Client: The target is the PqqA binding protein of Xanthomonas campestris pv. campestris: MSTISRDSCPALRAGVRLQHDRARDQWVLLAPERVVELDDIALVVAQRYDGTQSLAQIAQTLAAEFDADASEIETDVIELTTTLHQKRLLRL

The starting antibody Fv, numbered sequentially along each chain, is: VH: QVQLQESGPGLVKPSQTLSLTCSFSGFSLTERGAGFGWIRQPSGKGLEWLAHITSKGNKYYNPSLKSRLTISKDTSKNQVSLKITSVTAADTAVYFCARDLYNSPIFGSWGQGTLVTVSS VL: DIQMTQSTSSLSASVGDRVTITCRASQSINKKLNWYQQKPGKAVKLLIYWASKLQSGVPSRFSGSGSGTDYTLTISSLQQEDFATYFCQQYYSNPPTFGQGTKLEIK

Co-folded model of the target and the binder:
Amino acid sequence: MSTISRDSCPALRAGVRLQHDRARDQWVLLAPERVVELDDIALVVAQRYDGTQSLAQIAQTLAAEFDADASEIETDVIELTTTLHQKRLLRL
Amino acid sequence: QVQLQESGPGLVKPSQTLSLTCSFSGFSLTERGAGFGWIRQPSGKGLEWLAHITSKGNKYYNPSLKSRLTISKDTSKNQVSLKITSVTAADTAVYFCARDLYNSPIFGSWGQGTLVTVSS
Amino acid sequence: DIQMTQSTSSLSASVGDRVTITCRASQSINKKLNWYQQKPGKAVKLLIYWASKLQSGVPSRFSGSGSGTDYTLTISSLQQEDFATYFCQQYYSNPPTFGQGTKLEIK
């Protein structure tokens, strides 16, 4: 299992899509084998997985937008990304 | 989605302590990335931020009320609580709890509020 | 404390109108400004954060702009469901503070 680090540049795995479930007004990561519901924070992070931004860069951008501690955001982004990777939703 | 519901006493007598509870439920991937805040609205008036507890347990209070406020979180019960000591009629308001974005006071999800009246 | 002023307390408009709601901070807040929508009996909704970032699920007819002390919320084509009270709120410094609100009413 690949280790997620601040330098990882993840993207959605092939066949995984960010999709709005209109009936429930809920954003999800839709994969062939599962559906993963996203809350508002997870959605904000997942929208930035483009294969070219590192998790450190994502955290730094969000810290500026939220006026929040970049090191705390980075820790949480790494944890969230690790969880999604373990669910086989991301590629590195 | 995380859902929030406030619970409070409805009526409190002057000089007593007001205790409020916010129950949160539902699915969240980002429990470690979000904090919770309390905001109140007196009848016909604007919104006033009261307190905030971060995902790591750091606590912040409105300076004008700081000596009267205590915020706490019980993760085993999925609850955030607020106490306000020595209440007066000025504390009559609808009280909201809200979940923030990454411990910043950007409140993405709000409860529907609970009315508290301070009256003799 | 940073004071947030919404100089217009009530605004009348018709469905289809373009509506602009303004908010002024007592000092520069570096775009650390949110917009919220409140309807009676409903949970408050976050519309915009960081002056111009649209929250997920909010219709694209809503937009925000501004810098320094002066900020605006724009609804490009007013819909029936948009009649509500709108609040700005700064998060540049503690305590976070709200504007007094602008009630948008049907004409």

Consultant: All structures and outcomes here are computed predictions, not experimental measurements.

Client: What does HC F27H, in CDR-H1, do?

Consultant: It ranks about level with the start, which remains the current lead. HC Phe27 rests against target Glu37, whereas histidine only grazes Glu37 and Asp39, so that packing seems dispensable.

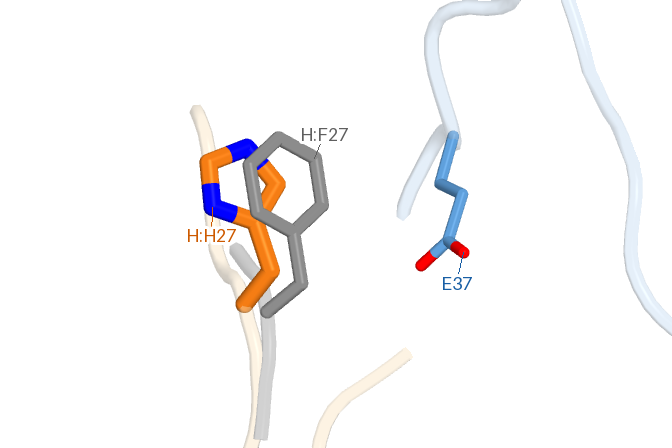
HC F27H beside target Glu37, with the old side chain gray, the new one orange and target residues blue. Only one of the repeated predictions is pictured each time, with dashes for its possible hydrogen bonds; the text goes by what most predictions agree on, which may be fewer bonds.

Client: And HC G33P, in the same loop?

Consultant: That scores far below the current lead. Glycine lightly brushes target Ile41 and Asp76; with proline, the complex cannot be placed reliably. The rigid ring may forbid a backbone shape the loop needs.

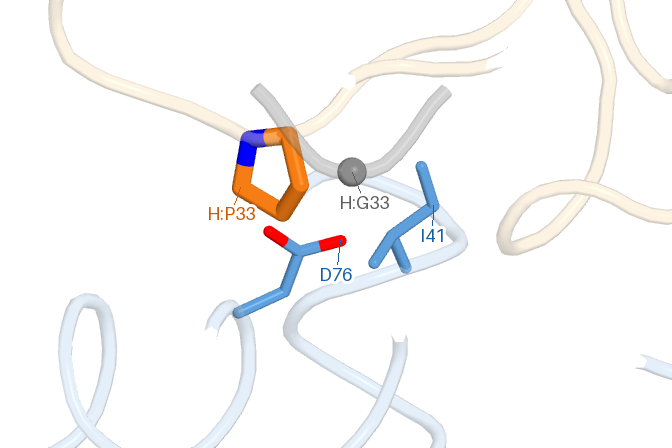
HC G33P with target Ile41 and Asp76.

Client: What about shortening a side chain with HC L29V?

Consultant: The ranking hardly moves, so leucine stays. Valine loses the packing against target Ala42 and Leu80, and the antibody shifts. New contacts, including HC Arg32 against target Asp76, may compensate.

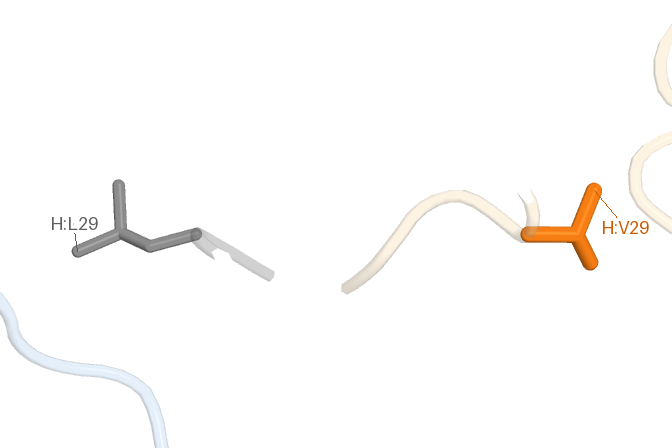
HC L29V, with the old binder overlaid on the new pose.

Client: How does HC T30R fare?

Consultant: It roughly ties with the current lead and is not kept. Threonine hydrogen-bonds to target Asp39 and touches Ile41, Ala42 and Leu80. Arginine finds no stable partner, but HC Arg32 moves to target Asp39 and Ile41, perhaps covering the loss.

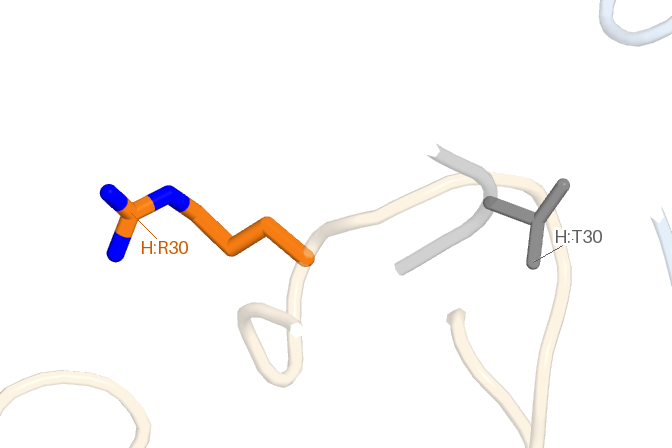
HC T30R, with the old binder superimposed on the new pose.

Client: And HC A34R, further along CDR-H1?

Consultant: This design ranks higher and becomes the current lead. Alanine scarcely reaches target Ile41; arginine lies against it and forms salt bridges with Asp39 and Asp40. A long, positive side chain appears to suit this acidic patch, even though HC Arg99 loses its bridge to target Asp39.

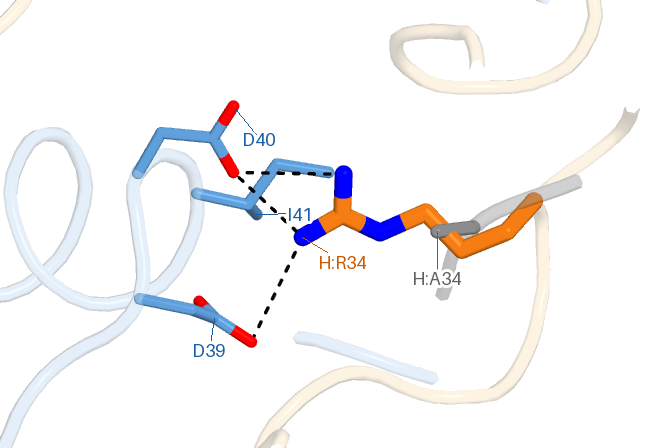
HC A34R with target Asp39, Asp40 and Ile41.

Client: What happens with HC Y102F, in CDR-H3?

Consultant: It scores far above the current lead and is carried forward. Removing the hydroxyl costs a hydrogen bond to target Asp76, but the ring keeps Ile41, Phe66 and Ile73 and adds Leu62. This hydrophobic pocket probably prefers a wholly nonpolar ring, since burying a polar group means stripping away its water.

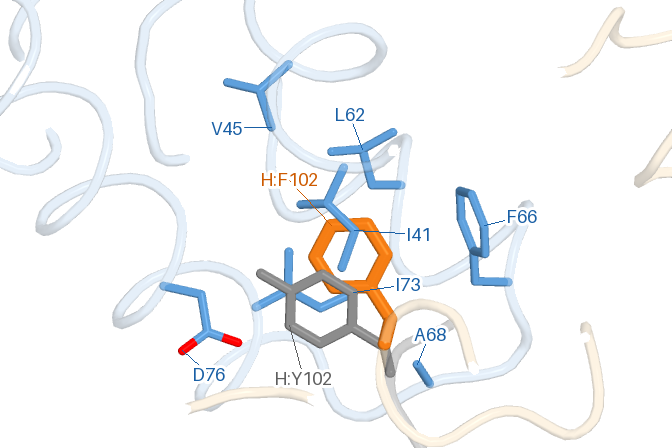
HC Y102F among target Ile41, Leu62, Phe66, Ile73 and Asp76.

Client: What about LC Y91G, in CDR-L3?

Consultant: It ranks far lower, so tyrosine stays. LC Tyr91 hydrogen-bonds to the backbone of target Glu65 and lies against Phe66 and Asp67. Glycine, lacking a side chain, holds none of these contacts, which likely explains the drop.

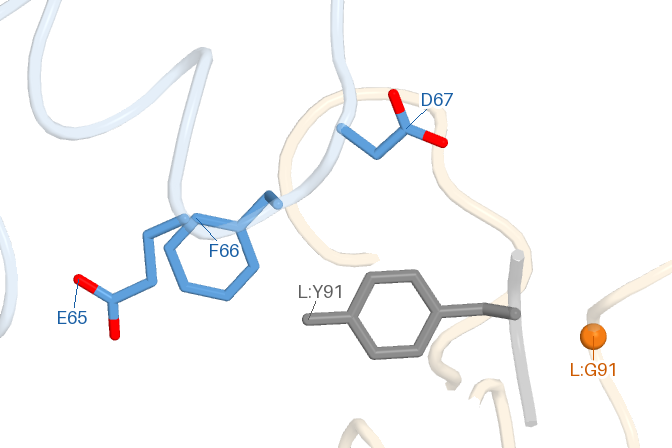
LC Y91G with target Glu65, Phe66 and Asp67.

Client: How does a larger ring do, with HC F102W?

Consultant: Tryptophan scores below phenylalanine and is dropped. It keeps the pocket contacts, adds target Val45 and hydrogen-bonds to Asp76. Like tyrosine, it brings extra bulk and a polar group, which may cost more than the bond returns.

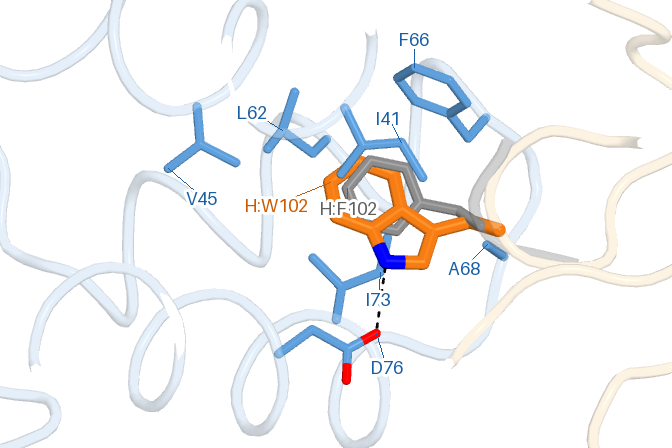
HC F102W among target Ile41, Val45, Leu62, Phe66, Ile73 and Asp76.

Client: And HC S28M, back in CDR-H1?

Consultant: The rank is essentially unchanged, and serine stays. Methionine gives up the hydrogen bond to target Asp39, while HC Phe27 settles against target Glu37, Leu38 and Asp39, possibly an even trade.

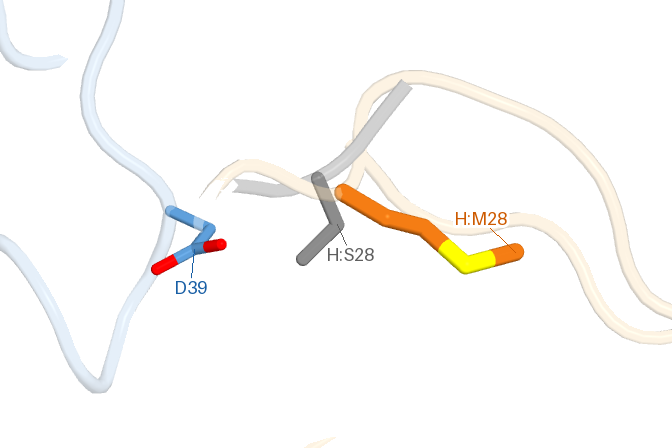
HC S28M beside target Asp39.

Client: What does the replacement LC S56F do in CDR-L2?

Consultant: It ranks lower and is set aside. Serine touches target Asp40, and phenylalanine adds Trp27 and Leu43. Losses elsewhere may outweigh that, including the hydrogen bond from HC Ser104 to the backbone of target Phe66.

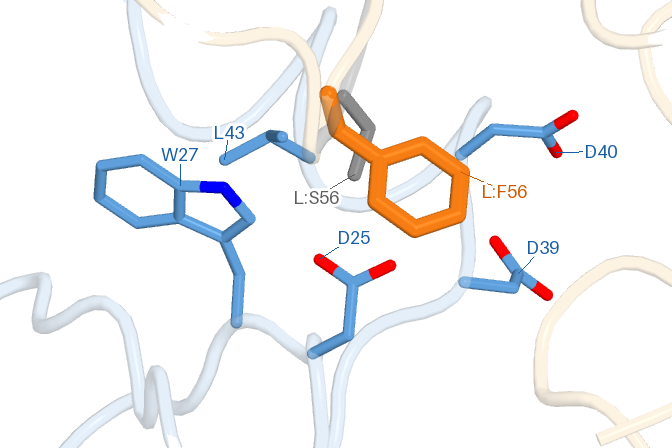
LC S56F with target Trp27, Asp40 and Leu43.

Client: And LC Y49N, in the framework?

Consultant: This one scores above the current lead and takes its place. Both side chains touch target Phe66, so the local contact does not explain the gain. A smaller residue may let the interface resettle: HC Arg32 gains a salt bridge to target Asp76 and HC Phe102 reaches target Val44, although CDR-H1 loses hydrogen bonds to target Asp39.

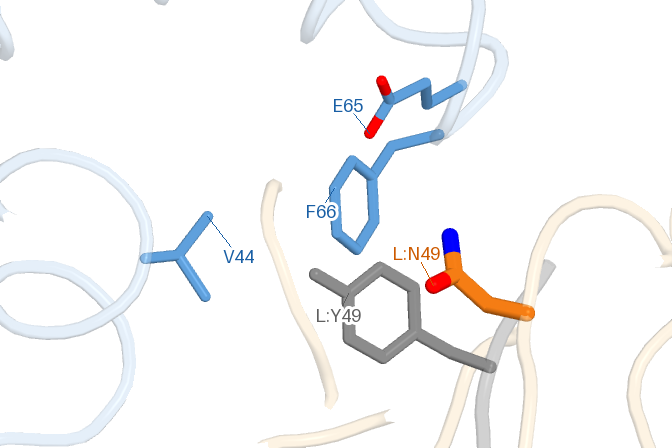
LC Y49N with target Val44, Glu65 and Phe66.

Client: What about reversing a charge in CDR-H1 with HC R32D?

Consultant: The design falls far below the current lead, so arginine stays. The salt bridge to target Asp76 disappears, and aspartate makes no lasting contact. This acidic surface probably repels it.

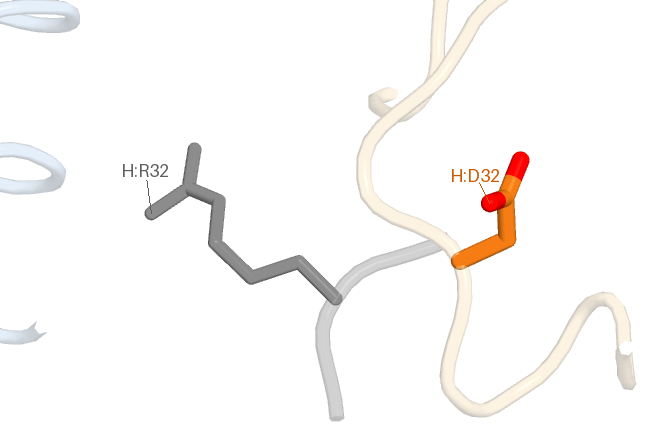
HC R32D, with the old binder overlaid on the new pose.

Client: How does LC Y91H compare?

Consultant: It ranks much lower and is discarded. Histidine only skims target Asp67, losing the Glu65 backbone bond and the Phe66 packing. Together with glycine, this suggests that the site needs tyrosine's reach and hydrogen bonding, beyond simply a ring.

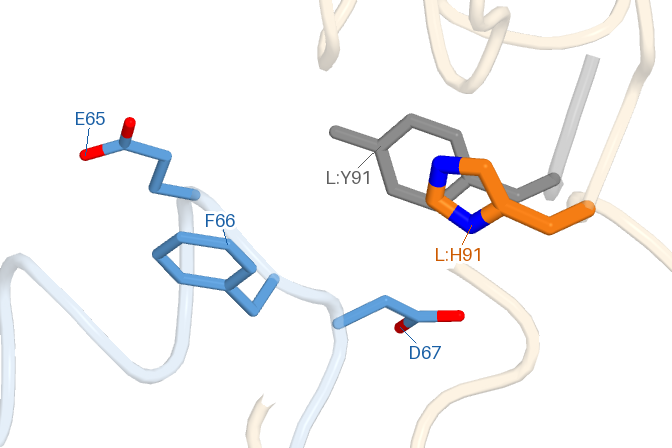
LC Y91H with target Glu65, Phe66 and Asp67.

Client: And HC S104P, in CDR-H3?

Consultant: Proline scores far below serine, which stays. Serine hydrogen-bonds to the backbone of target Phe66 and Asp67. Proline sits against Asp67 and Ala68 but cannot donate a hydrogen bond, and it may also distort the loop carrying HC Phe102.

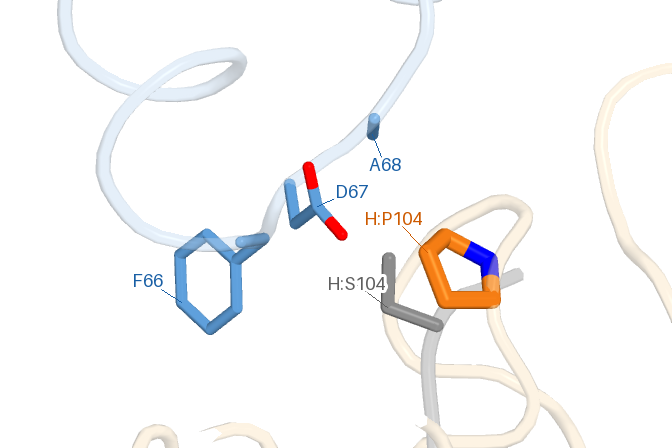
HC S104P with target Phe66, Asp67 and Ala68.

Client: What does adding a hydroxyl with HC F27Y do?

Consultant: It ranks about even and is not adopted. Tyrosine loses the contact with target Glu37, and HC Arg32 switches from target Asp76 to Asp39. As with histidine, the packing at this position seems to matter little.

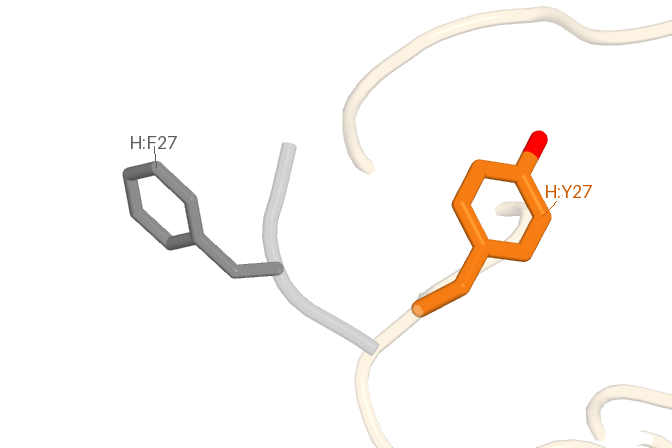
HC F27Y, with the old binder superimposed on the new pose.

Client: And LC S56E, in CDR-L2?

Consultant: That ranks far lower and is not kept. In the current lead, serine touches target Trp27 and Leu43 and hydrogen-bonds to Gln47. Glutamate retains Leu43 and the bond but loses Trp27, and HC Arg32 loses its bridge to target Asp76. Since phenylalanine also ranks lower, size may matter here, with negative charge a likely further penalty.

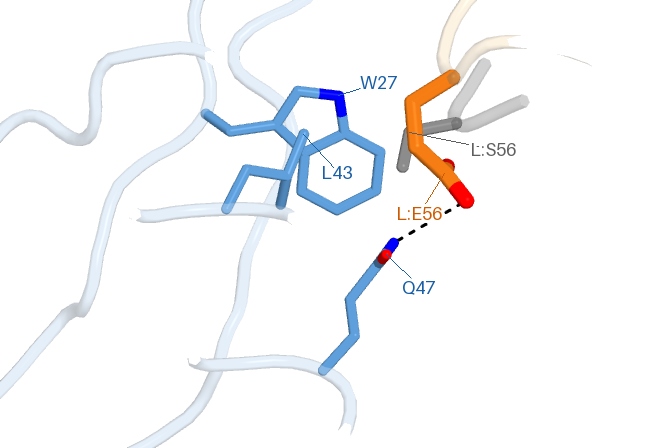
LC S56E with target Trp27, Leu43 and Gln47.

Client: Which design is best overall?

Consultant: The one combining HC A34R/Y102F with LC Y49N. It ranks far above the start, and its interface is predicted with confidence: VH: QVQLQESGPGLVKPSQTLSLTCSFSGFSLTERGRGFGWIRQPSGKGLEWLAHITSKGNKYYNPSLKSRLTISKDTSKNQVSLKITSVTAADTAVYFCARDLFNSPIFGSWGQGTLVTVSS VL: DIQMTQSTSSLSASVGDRVTITCRASQSINKKLNWYQQKPGKAVKLLINWASKLQSGVPSRFSGSGSGTDYTLTISSLQQEDFATYFCQQYYSNPPTFGQGTKLEIK

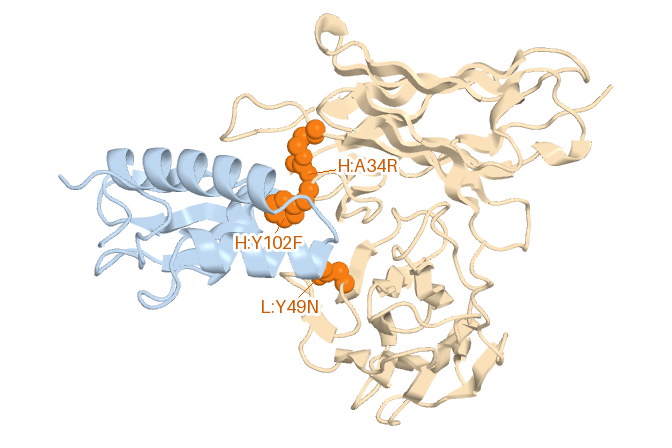
The whole final complex, with the target pale blue, the binder pale orange and the side chains of HC A34R/Y102F and LC Y49N as orange spheres.

Client: So what does this target want from a binder?

Consultant: The predictions favor a nonpolar ring in the pocket and positive charge around it. Phenylalanine at HC 102 fits among target Ile41, Val44, Leu62, Phe66 and Ile73. HC Arg34 and Arg32 pair with target Asp40 and Asp76, respectively. LC Tyr91 and HC Ser104 supply hydrogen bonds to the target backbone from Glu65 to Asp67. Asparagine is preferred to tyrosine at LC 49, and a small serine suits LC 56. HC 27 to 30 tolerate the replacements tried, without gain.

The predictions disfavor proline at HC 33 or 104, acidic residues at HC 32 or LC 56, bulk at LC 56, larger rings with polar groups at HC 102, and shorter residues at LC 91. Extra contacts alone do not ensure stronger predicted binding.